Biochemist: The target is an HTH arsR-type domain-containing protein: MIGNPCGVNEGTDTECPGDRLLHLPDIDEQALAAAADTHKALSDETRLKILAYLQGGELCVCEIVEALGKPQSTVSHHLFLLQNAGLIRSRKQGRWIMYSINDEVFDQRSVFLGGAVS

The starting minibinder is: PSEEAMDKIFKKMMGFMPPPDDDPEFKEDRKEAYKIMLLIEDGDFDKAIELLEKSKLPEAYKKYHEKNGEYEKMLGADENMAEAIELIKELQ

Here is the predicted structure of the unmutated complex.
Amino acid sequence: MIGNPCGVNEGTDTECPGDRLLHLPDIDEQALAAAADTHKALSDETRLKILAYLQGGELCVCEIVEALGKPQSTVSHHLFLLQNAGLIRSRKQGRWIMYSINDEVFDQRSVFLGGAVS
Amino acid sequence: PSEEAMDKIFKKMMGFMPPPDDDPEFKEDRKEAYKIMLLIEDGDFDKAIELLEKSKLPEAYKKYHEKNGEYEKMLGADENMAEAIELIKELQ
């Protein structure tokens, strides 16, 4: 019995089944850090509201401002964070900037661990 | 901090952070701006100020707008960062 002291036996290392450390997945630390940053962008009620609104289709900044009832600079701050996290995209339509959900991120479990586990 | 105080800070920061886009030249600058904005949201103001004071975000912002022919937006970037730092200090 080697290596892992998880048992309740007095003073013994452990009676753990097998050596579970040999079966741990490899971790890409850079991908893990990126996933943590993405989750920080999601960890805000206002940003979750923005994402919920965008599930219904593209919106411009003024429509998002109207829906939230918050100052435009505050909304622009949230959009900056969401866009840098890759959760939304923008495009120009005439003089308007339209925002939409980045379906590629949400479709591939990227939001959970971002491929950090292999 | 009040929503009004945070809004003032974010307004100044939009005047010296490169806009989010796909231009790889500014990728690291955008990562730095993102980190700083999250620190401000979390109330870690000492660290946010430290990173801002070491940053070259106003220079990256001016370079971005010069590259895109938006010369009028280059004005005031250094002042906007200095003002943002002072506003953050007022929250402490």
């Amino acid at each position: 019995m080697i290596g892992n002291p998880c048992g309740v036996n007095e003073g013994t290392d452990t009676e753990c089944p097998g050596d579970r450390l040999l079966h741990l997945p490899d971790i890409d630390e850079q991908a893990l850090a990126a996933a943590a940053d993405t989750h920080k962008a999601l960890s805000d009620e206002t940003r979750l509201k923005i994402l919920a609104y965008l599930q219904g289709g593209e919106l411009c900044v003024c429509e998002i401002v109207e829906a939230l009832g918050k100052p435009q600079s505050t909304v622009s701050h949230h959009l900056f964070l969401l866009q840098n996290a890759g959760l939304i995209r923008s495009r120009k339509q005439g003089r308007w900037i339209m925002y939409s959900i980045n379906d590629e991120v949400f479709d591939q479990r990227s939001v959970f661990l971002g491929g950090a586990v292999s | 901090p009040s929503e009004e105080a945070m809004d003032k800070i974010f307004k100044k920061m939009m005047g010296f952070m490169p806009p989010p886009d796909d231009d790889p030249e500014f990728k690291e600058d955008r990562k730095e701006a993102y980190k700083i904005m999250l620190l401000i949201e979390d109330g870690d103001f000492d660290k946010a100020i430290e990173l801002l004071e070491k940053s070259k975000l106003p220079e990256a912002y001016k370079k971005y707008h010069e590259k895109n022919g938006e010369y009028e937006k280059m004005l005031g970037a250094d002042e906007n960062m200095a003002e943002a730092i002072e506003l953050i200090k007022e929250l402490q």

Structural biologist: All the structures and binding effects we discuss are computed predictions, not measurements.

Biochemist: What happens with P to Y at position 18 and L to D at position 38 of the binder?

Structural biologist: The candidate ranks far worse than the start. Originally, P18 grazes target F80, while L38 in helix 2 rests against target K40 and L81. No reliable complex emerges afterward. A charge beside hydrophobic L81 may be costly, but either substitution could be responsible.

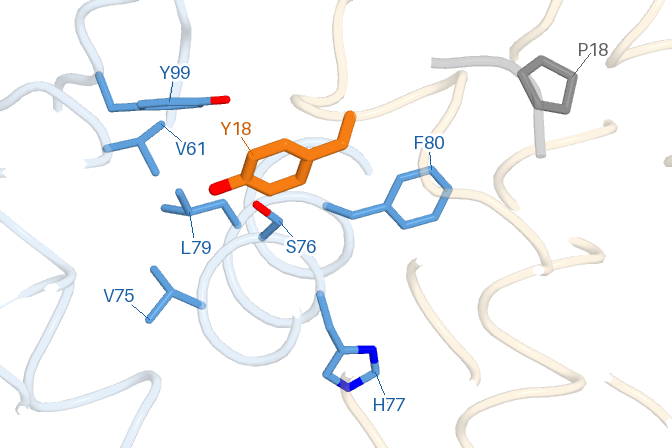
P to Y at position 18, overlaid on the earlier pose near target F80, with the old side chain gray, the new orange and target residues blue. These views use one predicted model apiece and draw its polar contacts as dashes; some don't hold up in repeat predictions, and the text doesn't count them.

Biochemist: And L to G at position 38, with I to L at position 88?

Structural biologist: The modelled interaction gets much weaker. Glycine has no side chain and hardly reaches target K40 and L81. Position 88 makes no lasting target contact either way, so I suspect the lost L38 packing.

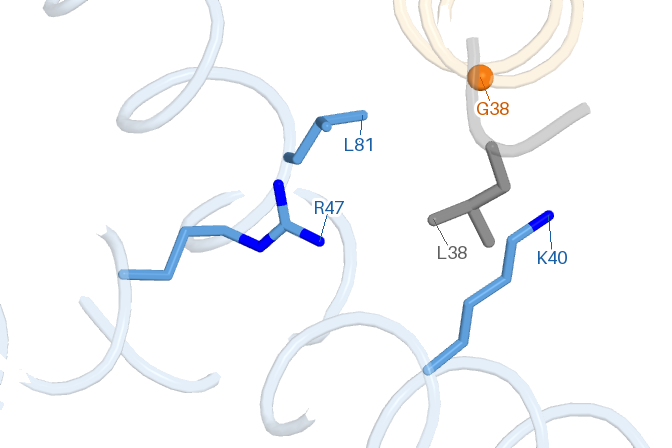
L to G at position 38, beside target K40 and L81.

Biochemist: What about E to Q at position 3, F to L at position 10 and R to W at position 30?

Structural biologist: That underperforms badly in silico. In the starting helix 1, E3 forms a salt bridge with target K70 and F10 lies against target H77, while R30 in helix 2 skims target N84. The candidate cannot be placed reliably, leaving the cause open.

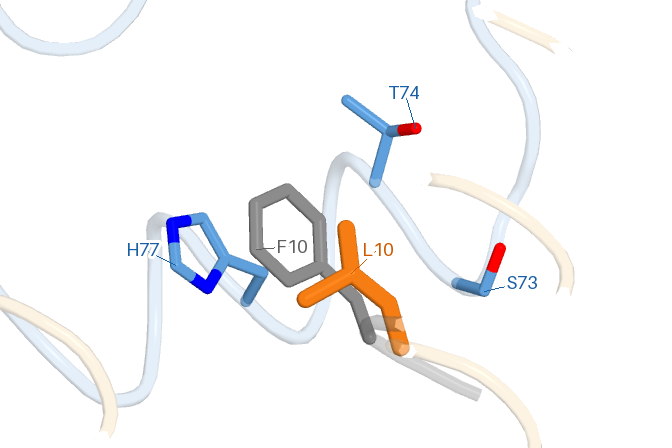
F to L at position 10, near target S73, T74 and H77.

Biochemist: How does A to E at position 33 fare?

Structural biologist: It ranks better and becomes the incumbent. Both side chains touch target F80 from helix 2, but the binder shifts. Its E3 gains a hydrogen bond to target H78 and packing against K70 and T74, while its D7 and P20 lose contacts. The benefit may come from that repositioning.

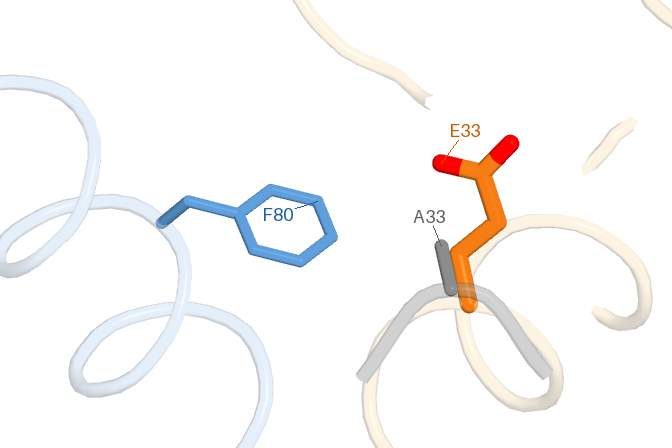
A to E at position 33, beside target F80.

Biochemist: On that background, Y to L at position 34 and K to N at position 54?

Structural biologist: The pair is predicted to strengthen binding, and both carry forward. L34 keeps tyrosine's packing against target D37, N84 and A85, giving up F80, L81 and a hydrogen bond to the D37 backbone. Binder P20 now meets target F80 and N84. Position 54 has no stable target contact, suggesting that the smaller leucine lets the interface settle better.

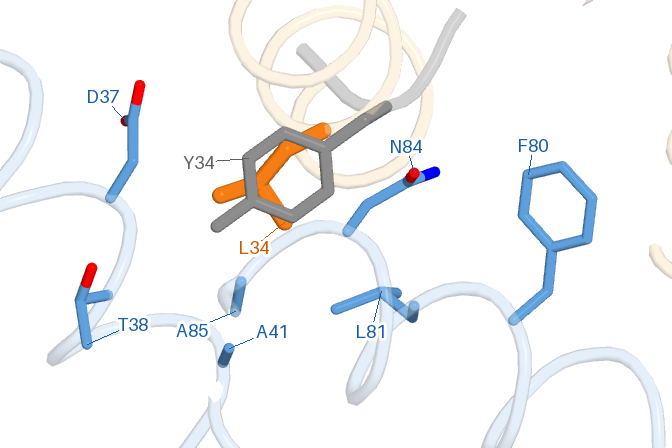
Y to L at position 34, among target D37, L81, N84 and A85.

Biochemist: What does P to F at position 20 do?

Structural biologist: It ranks worse than the incumbent. This loop proline touches target F80, Q83 and N84, whereas phenylalanine keeps only the latter two. Binder M37 and L38 also lose some packing, so the larger ring may unsettle the fit.

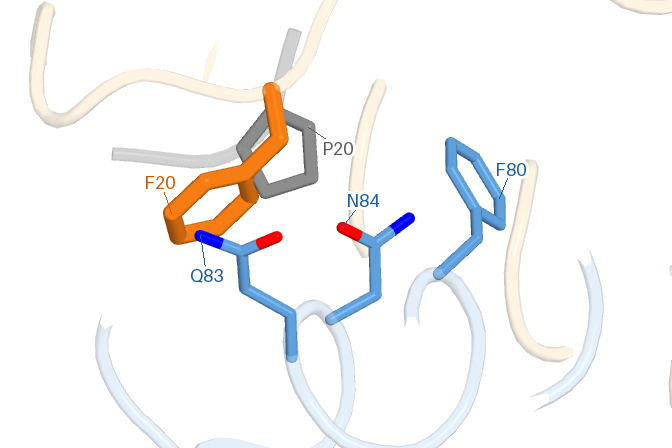
P to F at position 20, near target F80, Q83 and N84.

Biochemist: Suppose we take E to M at position 3, F to Y at position 10 and E to Q at position 33?

Structural biologist: The ranking is essentially unchanged, so the incumbent stays. M3 gives up the salt bridge to target K70, and Y10 retains packing only against target H77. Q33 hydrogen-bonds to target N84, as the incumbent's E33 does, so that contact apparently needs no charge.

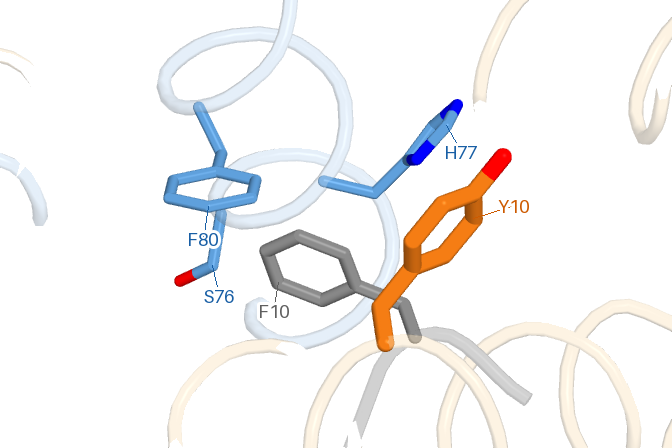
F to Y at position 10, near target S76, H77 and F80.

Biochemist: And E to S at position 3, E to L at position 33 and K to I at position 35?

Structural biologist: Predicted binding weakens sharply. S3 and I35 cannot form the old salt bridges to target K70 and D37, and L33 trades the hydrogen bond to target N84 for packing against F80. Losing the K70 bridge is tolerated in the previous candidate, which points tentatively toward positions 33 and 35.

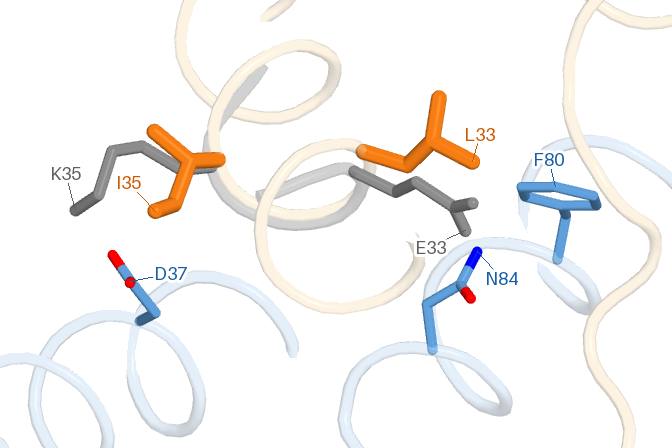
E to L at position 33 and K to I at position 35, near target D37, F80 and N84.

Biochemist: How about M to Q at position 6, R to N at position 30 and L to E at position 34?

Structural biologist: This ranks far worse, with no dependable placement. M6 and R30 only brush target H77 and N84, while L34 sits against target D37, N84 and A85. Glutamate there could repel D37, though its effect isn't isolated.

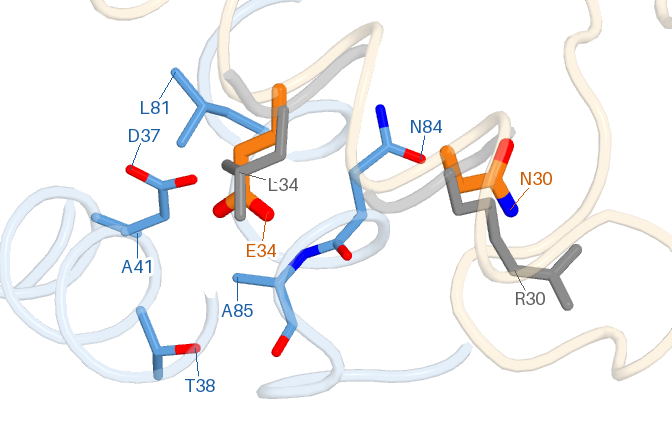
L to E at position 34 and R to N at position 30, overlaid on the earlier pose near target D37, N84 and A85.

Biochemist: What comes of K to E at position 35 with L to V at position 38?

Structural biologist: A much weaker modelled interaction. Reversing the charge removes the salt bridge to target D37. The shorter valine still reaches target K40 but misses D37 and L81. Both losses plausibly contribute.

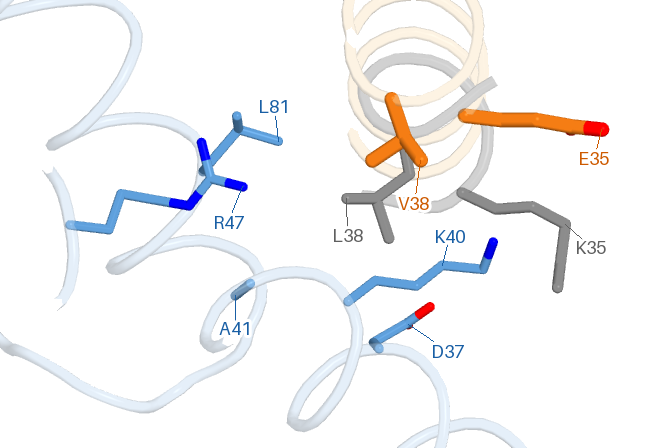
L to V at position 38 and K to E at position 35, near target D37, K40 and L81.

Biochemist: Consider K to W at position 35, M to K at position 37 and E to Y at position 41.

Structural biologist: The candidate heavily underperforms in silico and has no trustworthy pose. It replaces the salt-bridge partners of target D37 and R47, and puts a charge where binder M37 lies against target F80 and L81. Any of these could hurt.

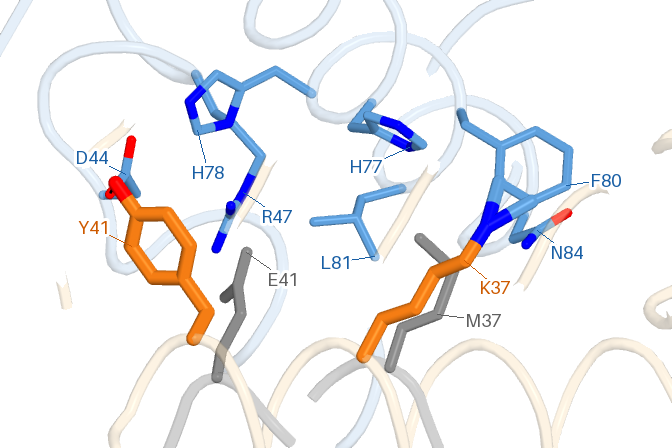
E to Y at position 41 and M to K at position 37, near target R47, H77, F80 and L81.

Biochemist: And M to T at position 6, P to M at position 20 and M to H at position 37?

Structural biologist: Together they rank far worse. M20 keeps proline's partners, and H37 keeps target F80 and L81 while adding a hydrogen bond to H77. However, T6 loses a glancing contact, and binder D7 and F10 lose some packing. Perhaps the new bond cannot compensate for a looser helix 1.

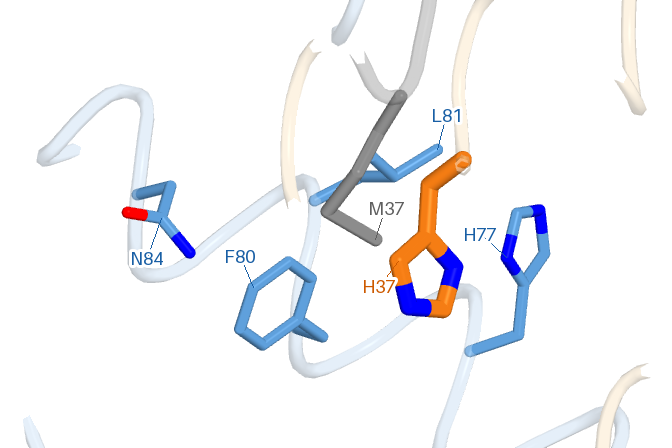
M to H at position 37, beside target H77, F80 and L81.

Biochemist: What about D to E at position 78?

Structural biologist: It is predicted to weaken binding. Neither residue holds a target contact from this site in helix 5. Binder P20 loses its packing against target F80, Q83 and N84, but the contacts don't reveal why.

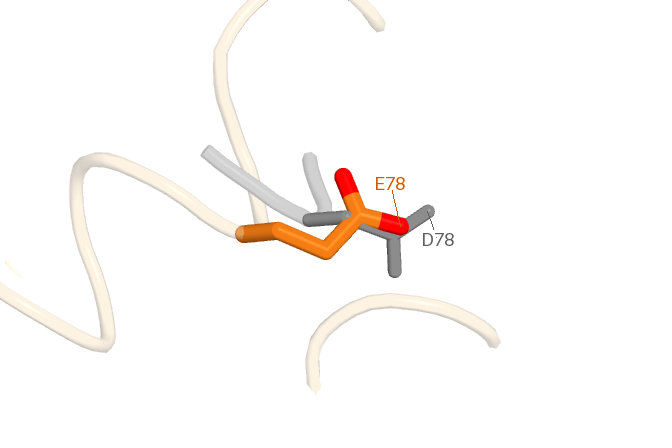
D to E at position 78, with no target residue close enough to draw.

Biochemist: And F to Y at position 10 with L to Y at position 34?

Structural biologist: That ranks worse. Y10 keeps the same partners, and Y34 adds target F80 and L81, but binder M17 and P20 both lose F80. This fits the earlier suggestion that leucine at 34 accommodates the loop better, although neither comparison isolates it.

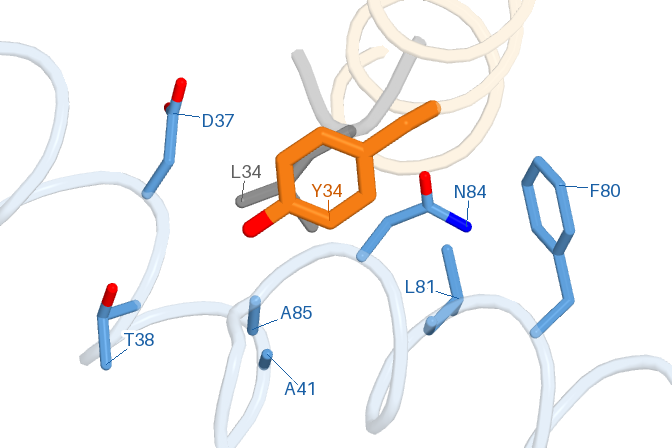
L to Y at position 34, among target D37, F80, L81 and N84.

Biochemist: How do E to Q at position 33 and E to G at position 41 fare?

Structural biologist: They come out about level with the incumbent and aren't kept. Q33 preserves the hydrogen bond to target N84. G41 loses the salt bridge to target R47 and the contacts with H77, so those look dispensable here.

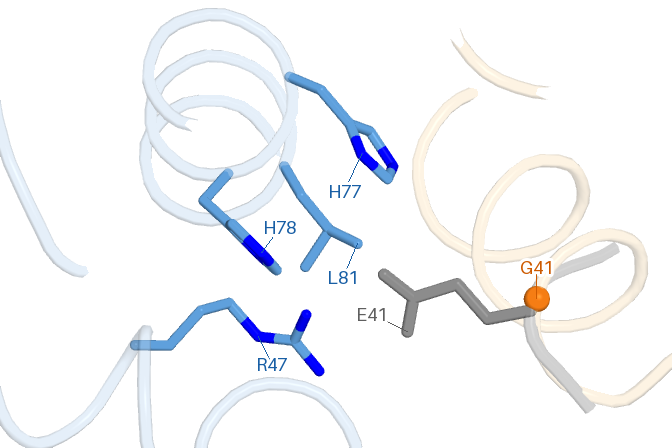
E to G at position 41, near target R47 and H77.

Biochemist: What of K to M at position 11, E to L at position 32 and E to M at position 33?

Structural biologist: This candidate outperforms the incumbent in silico and replaces it. M33 lies against target N84 instead of hydrogen-bonding to it, and binder M14 gains contact with target F80. M11 loses lysine's faint touch on target S73, and position 32 stays out of contact. Extra nonpolar packing may help, but no single substitution can take credit.

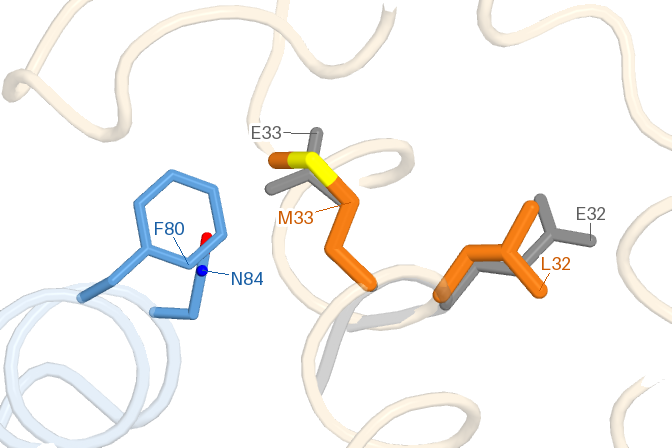
E to M at position 33 and E to L at position 32, with target F80 and N84.

Biochemist: From there, M to H at position 33 and E to D at position 41?

Structural biologist: The modelled interaction gets far weaker. H33 touches target F80 and hydrogen-bonds to N84, while the shorter D41 loses target R47. Binder M6, D7 and M17 also shed packing. Since glycine at 41 is tolerated earlier, the missing bridge alone seems an insufficient explanation.

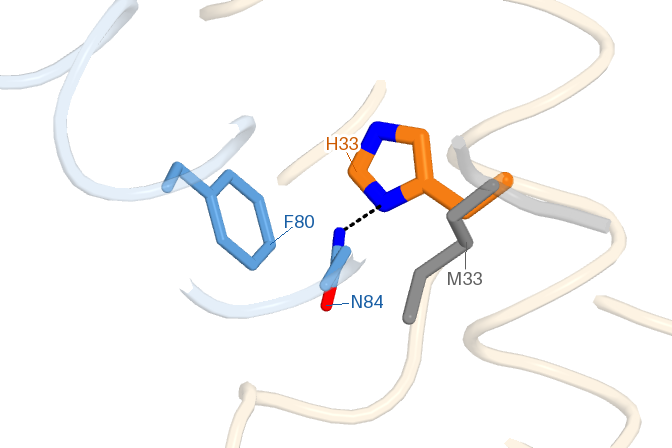
M to H at position 33, beside target F80 and N84.

Biochemist: Which design is best overall?

Structural biologist: The incumbent carrying M11, L32, M33, L34 and N54, which ranks far better than the start and has a confidently predicted interface: PSEEAMDKIFMKMMGFMPPPDDDPEFKEDRKLMLKIMLLIEDGDFDKAIELLENSKLPEAYKKYHEKNGEYEKMLGADENMAEAIELIKELQ

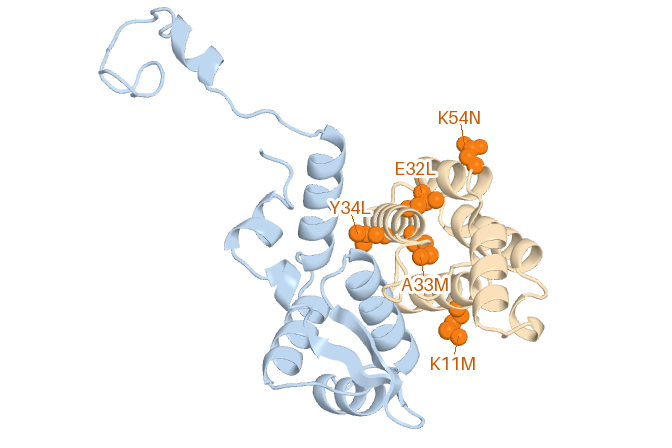
The final complex, with the target pale blue, the binder pale orange and side chains that differ from the start as orange spheres.

Biochemist: So what does this target want from a binder?

Structural biologist: The predictions favor nonpolar coverage of the target helix bearing H77, F80, L81 and N84. The binder supplies it through an aromatic ring at 10, proline at 20, methionines at 6, 14, 17, 33 and 37, and leucines at 34 and 38. Around that patch, they favor a positive side chain at 35 facing target D37. Binder D7 hydrogen-bonds to target S73 and T74, and binder D22 pairs with target R89, though no candidate tests either. The salt bridges from binder E3 and E41 appear more negotiable.

The predictions argue against phenylalanine at 20 and, with less certainty because the substitutions come in groups, against shrinking L38, replacing K35, or putting a charge at 34, 37 or 38.